# Mutating a nanobody against indole-3-glycerol phosphate synthase

The target was indole-3-glycerol phosphate synthase from Methanobacteriaceae: MKFTDIIRERERLLEIRKKYQPLAELKENIKRVKLRTDFKKSLRKDEDVSIICEYKPASPSLGEISQLTVGDVVPLFEEGGASAVSVLTEESFFKSNIDNLKLACKITRLPLLRKDFIMDPYQIYEARAYGASAVLLMADIYPDLGEGIEICNYLDMDALVECKNQKEIETAVKAGAEVIGINNRDFNDFKIDLGRTEKMASYVPSNITLVSESGVQTPEDVHFLSELGVDALLVGSSIMKSSNILEKVNSLVLAGKNSKTGRSKGQR

The starting binder was a 115-residue nanobody: QVQLQESGGGLVQAGGSLRLSCAASGSISGFGIYTWYRQAPGKQREWVATMGFGGGTQYASSVEGRFTLSRDNAKNTVYLQMNSLKPEDTAVYYCNLWAGFRDYWGQGTQVTVSS

The site was a mostly helical surface, where the target's hydrophobic Leu103 and Ile107 lay beside Lys102 and Lys106. It extended past Tyr130 to a helix bearing Glu25, Asn29 and Arg32. The nanobody met it with framework residues and all three binding loops, CDR1 to CDR3. Numbering here is sequential along each chain and follows no antibody scheme.

All structures and binding changes came from a computational model, and none was measured. Each step mutated the best design so far, called the reference.

Step 1. The binder's Ile33 in CDR1 was changed to Asp, and Phe101 in CDR3 to Ile. Ile33 had rested on the target's Lys102 and Leu103, and Phe101 on Gln21, Asn29, Ala129 and Tyr130. Computed against the starting design, the pair was strongly negative for binding. The model could not place the variant reliably. Either burying a charge or losing the ring's reach may have been responsible.

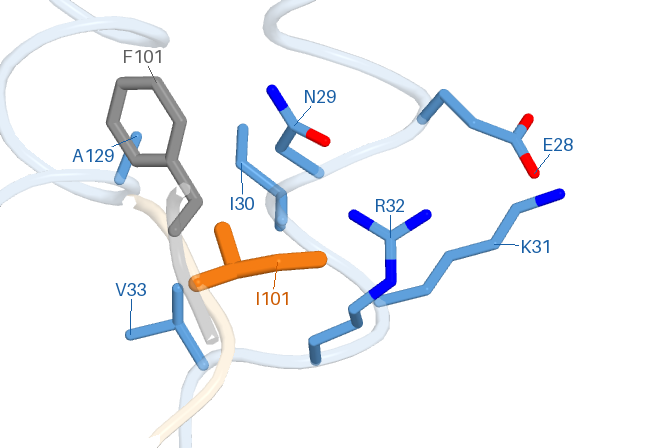
Phe101 to Ile, overlaid on the reference pose near target Asn29, Arg32 and Ala129, with the old side chain gray, the new one orange and target residues blue. Throughout, dashed lines are the polar contacts of just the one model drawn; only those that persist from model to model count as bonds in the text.

Step 2. Phe101 to Leu replaced the same CDR3 ring, which lay against the target's Gln21, Asn29, Ala129 and Tyr130. Following this mutation, the complex showed improved predicted binding, and the variant became the reference. Leu101 kept Gln21, Asn29 and Tyr130 and traded Ala129 for Glu25, so a smaller, more flexible hydrophobic side chain may have fitted better. Elsewhere, the binder's Arg45 backbone gained a hydrogen bond to target Arg109, while target Gly71 lost its packing with Trp47 and its hydrogen bond with Gln58.

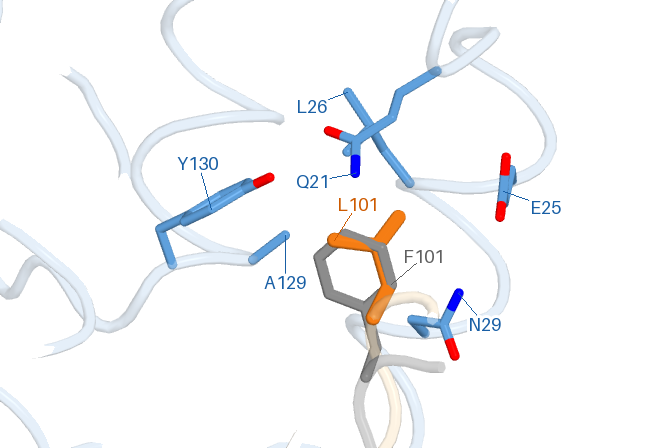
Phe101 to Leu, with target Gln21, Glu25, Asn29 and Tyr130.

Step 3. Gln58 to Ser shortened a CDR2 residue that touched the target's Gly71 and Ile107. Versus the reference, the variant was predicted to be a much stronger binder, and it was carried forward. Ser58 kept only the Gly71 contact. The contacts did not explain the gain, though a short polar side chain may have been easier to accommodate.

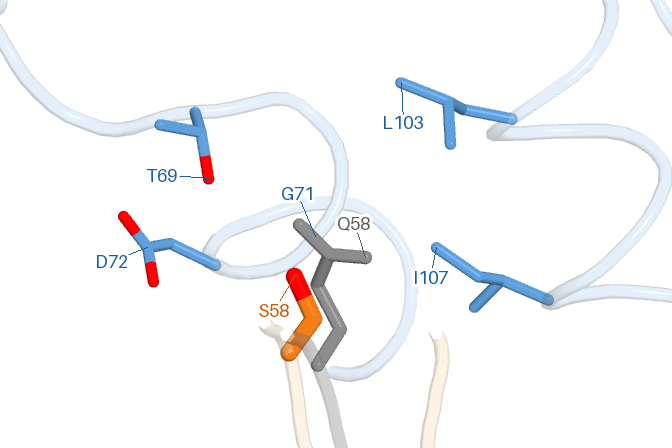
Gln58 to Ser, with target Thr69, Gly71 and Ile107.

Step 4. Gly100 to His added a ring at a CDR3 position that only grazed the target's Asn29. Computed against the reference, it was strongly negative for binding. His100 also just brushed Asn29, leaving no explanation in the contacts. The loop may have needed a backbone shape that glycine adopts more easily.

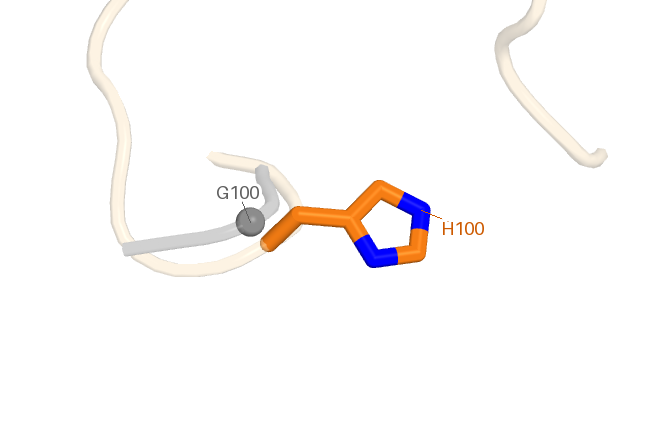
Gly100 to His, with no target residue close enough to draw.

Step 5. Thr57 to Ile in CDR2 came with Trp98 to Asp in CDR3. Thr57 had no lasting target contact, whereas Trp98 lay against Lys102, Lys106 and Tyr130. Following these mutations, the complex showed greatly impaired predicted binding. No dependable binding arrangement emerged. Losing the broad tryptophan ring was a plausible cause, although the pairing left that open.

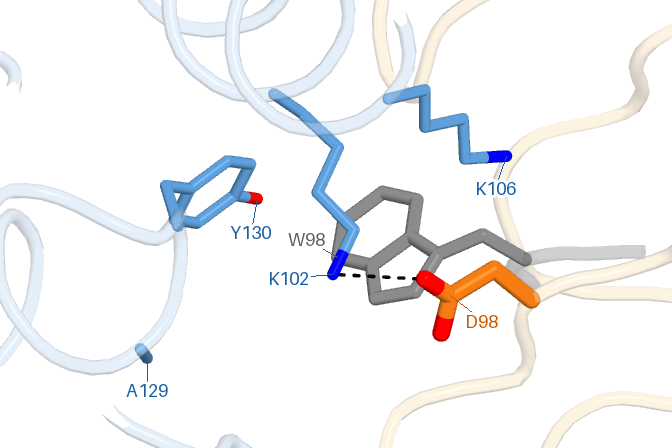
Trp98 to Asp, with target Lys102, Lys106 and Tyr130.

Step 6. Gly52 to Leu and Gly54 to Asn added two side chains to CDR2. Gly52 had scarcely reached the target's Leu103, and Gly54 had no regular partner. Versus the reference, the variant was predicted to be the stronger binder and took its place. Leu52 packed against Leu103, while Asn54 made no consistent contact. Covering that hydrophobic residue may have helped, but neither mutation was tested alone. Meanwhile, the binder's Ile33 lost target Leu103, Trp47 lost Pro75, and Arg45 lost its bond to Arg109. Binder Glu64 also came close to the like-charged target Asp72.

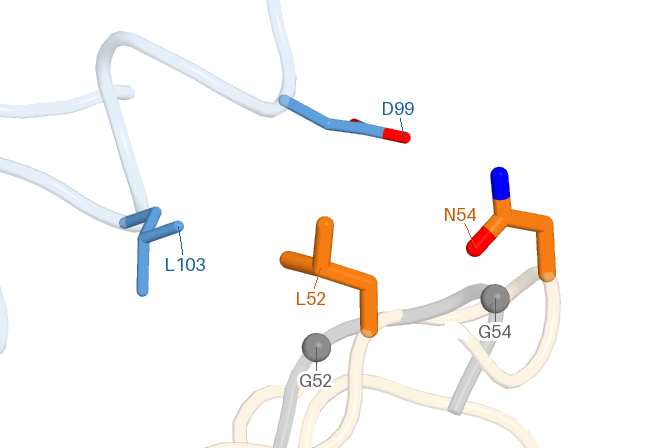
Gly52 to Leu and Gly54 to Asn, with target Asp99 and Leu103.

Step 7. Ile33 to Leu moved the branch point of a CDR1 side chain resting on the target's Lys102. In the computed comparison with the reference, this was negative for binding. Leu33 only skimmed Lys102, and the binder's Trp98 lost target Tyr130, although the Leu101 backbone gained a hydrogen bond to target Asn29. Since the two residues are isomers, shape probably mattered more than size.

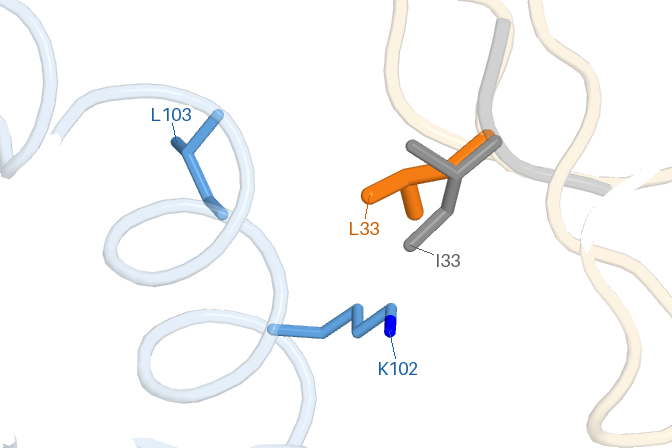
Ile33 to Leu, with target Lys102 and Leu103.

Step 8. Asn96 to Lys and Gly100 to Phe both altered CDR3. Asn96 had hydrogen-bonded to the target's Lys106, and Gly100 had lightly touched Glu25 and Asn29. After these mutations, modelled binding was severely impaired. The nanobody's placement became uncertain. Lys96 may have repelled Lys106, or the loop may again have suffered without its glycine.

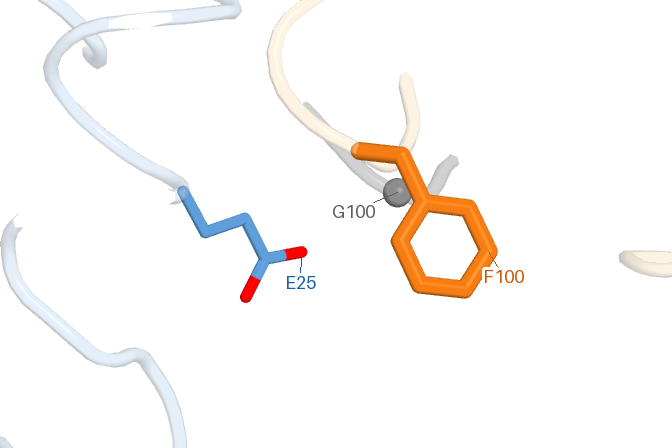
Gly100 to Phe, overlaid on the reference pose near target Glu25.

Step 9. Gly30 to Ile added bulk at a CDR1 position with no persistent target contact. Versus the reference, the variant was predicted to be a far weaker binder. Ile30 found no partner either, so the contacts gave no reason. A branched residue might have distorted the loop.

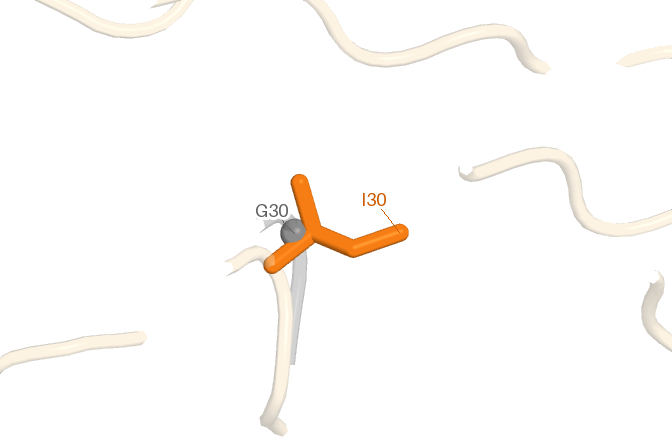
Gly30 to Ile, with no target residue near enough to show.

Step 10. Thr50 to Ile and Leu52 to Tyr enlarged two CDR2 residues that both sat against the target's Leu103. Computed against the reference, the pair was strongly negative for binding. The model produced no trustworthy complex. The space around Leu103 may have become crowded, though neither mutation could be singled out.

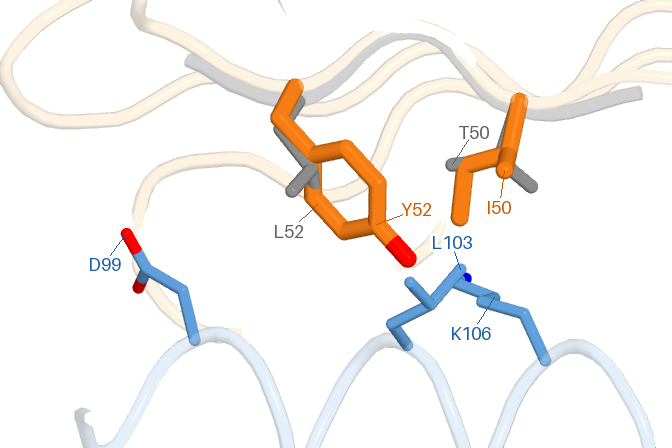
Thr50 to Ile and Leu52 to Tyr, overlaid on the reference pose near target Asp99, Leu103 and Lys106.

Step 11. Arg102 to Asp reversed the charge of a CDR3 residue that lay against the target's Arg32, positive beside positive. Following the mutation, the complex showed greatly impaired predicted binding. Yet Asp102 formed a salt bridge with Arg32, and the binder's Leu101 backbone gained a hydrogen bond to target Asn29. These contacts did not account for the result. Arginines can stack despite their charge, and that packing may have been worth more than the salt bridge.

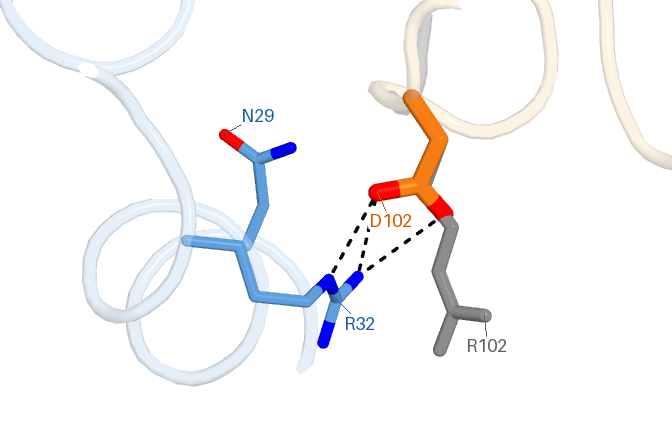
Arg102 to Asp, with target Asn29 and Arg32.

Step 12. Ile33 to Tyr put an aromatic ring at the CDR1 position touching the target's Lys102. Relative to the reference, the model rated the variant a much weaker binder. It could not be positioned with confidence. Together with the leucine result, this suggested a tight space suited to isoleucine's shape.

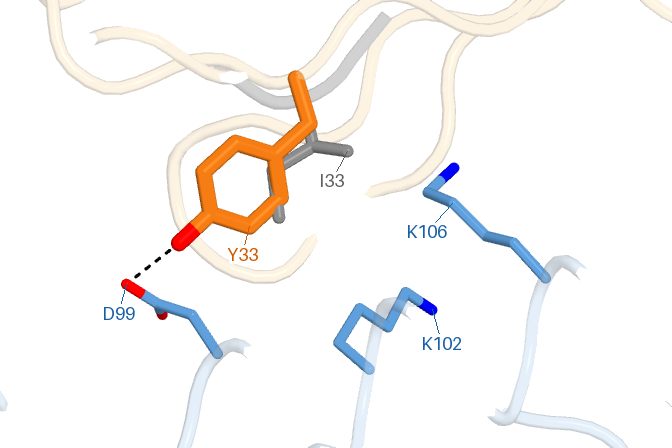
Ile33 to Tyr, with target Asp99, Lys102 and Lys106.

Step 13. Leu101 to Val shortened the CDR3 side chain that now nestled among the target's Gln21, Glu25, Leu26, Asn29 and Tyr130. Computed against the reference, it was strongly negative for binding. No reliable bound structure was found. Valine, like the isoleucine in step 1, branches right beside the backbone, and it may have lacked the reach of leucine or phenylalanine.

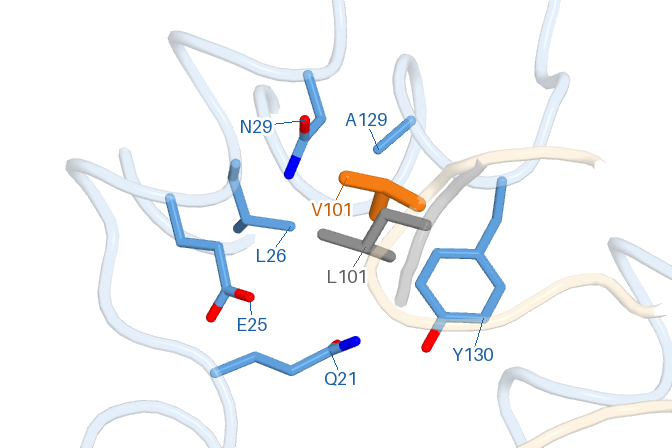
Leu101 to Val, with target Gln21, Glu25, Leu26, Asn29 and Tyr130.

Step 14. Phe53 to Ser in CDR2 was paired with Trp98 to Asp in CDR3. By now Phe53 had no stable target contact, while Trp98 rested on Lys102 and Tyr130. Following the pair, predicted binding was heavily impaired. Ser53 grazed target Asp99, and Asp98 formed salt bridges with Lys102 and Lys106. The binder's Leu52 shifted from target Leu103 to Asp99, Trp47 picked up Leu103, and Leu101 lost Glu25 and Leu26. Charge pairing apparently could not make up for the disturbed packing, though Ser53 may have contributed to the loss.

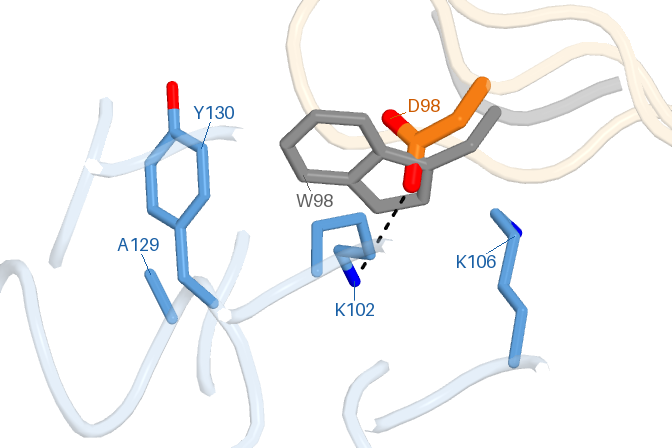
Trp98 to Asp, with target Lys102, Lys106, Ala129 and Tyr130.

Step 15. Gly100 to Ser and Leu101 to Val changed neighbours in CDR3. Gly100 had brushed the target's Glu25 and Asn29, while Leu101 had contacted both, along with Gln21, Leu26 and Tyr130. Versus the reference, the variant was predicted to bind far more weakly. Its position on the target was unresolved. Valine alone had caused a large drop, so serine's own effect could not be read.

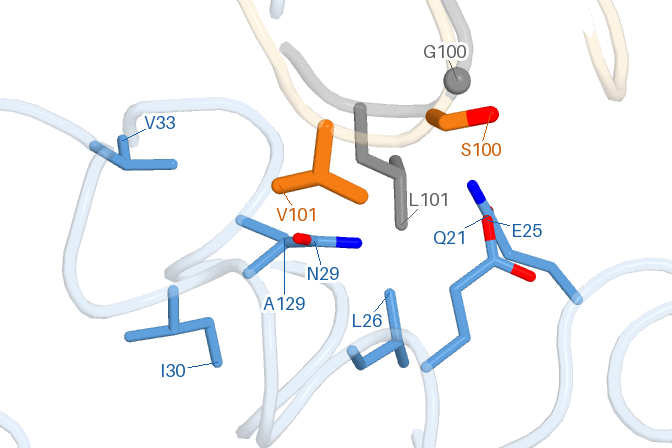
Gly100 to Ser and Leu101 to Val, with target Gln21, Glu25, Leu26 and Asn29.

Step 16. Thr57 to Ile and Trp98 to Asp returned, this time on the reference containing Leu52 and Asn54. Thr57 in CDR2 still lacked a regular partner, and Trp98 in CDR3 touched the target's Lys102 and Tyr130. The computed effect was strongly negative for binding. Again no convincing complex emerged, suggesting that the remodelled CDR2 could not compensate for this pair.

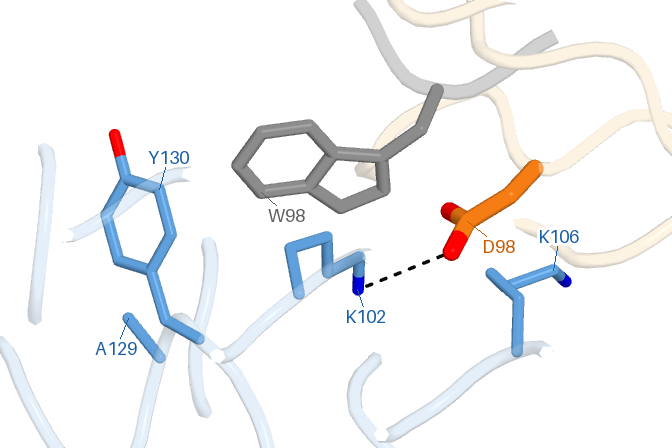
Trp98 to Asp, beside target Lys102, Lys106 and Tyr130.

The best design overall was the one from step 6: QVQLQESGGGLVQAGGSLRLSCAASGSISGFGIYTWYRQAPGKQREWVATMLFNGGTSYASSVEGRFTLSRDNAKNTVYLQMNSLKPEDTAVYYCNLWAGLRDYWGQGTQVTVSS

It carried Gly52 to Leu, Gly54 to Asn, Gln58 to Ser and Phe101 to Leu. Its interface was modelled with confidence, and its predicted binding was far better than that of the starting nanobody.

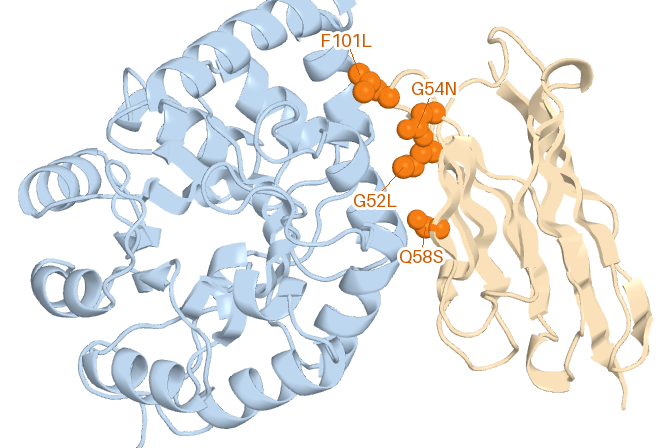
The final complex, with the target pale blue, the binder pale orange and the side chains that differ from the start as orange spheres.

For this target, the predictions favored well-fitted hydrophobic side chains, even against charged residues. On the binder, that meant isoleucine at 33 against Lys102, tryptophan at 98 across Lys102 and Tyr130, and leucine at 101 between Tyr130 and the helix bearing Glu25 and Asn29. Thr50 and Leu52 covered the target's Leu103, and a small serine was preferred to glutamine at 58. The evidence for positions 50, 52 and 98 came only from paired mutations.

The favored design also held the target's Lys106 with polar groups: a hydrogen bond from Asn96, a salt bridge from Asp103 and a hydrogen bond from Tyr37 to its backbone. Nearby, framework Trp47 covered target Ile107. None of those positions was mutated alone.

The predictions argued against replacing the binder's Gly30 or Gly100 with bulky residues, reshaping Ile33, or shortening Leu101 to valine. They also argued against trading packing for charge pairs, since both variants that gained salt bridges through a new aspartate were predicted to bind far more weakly.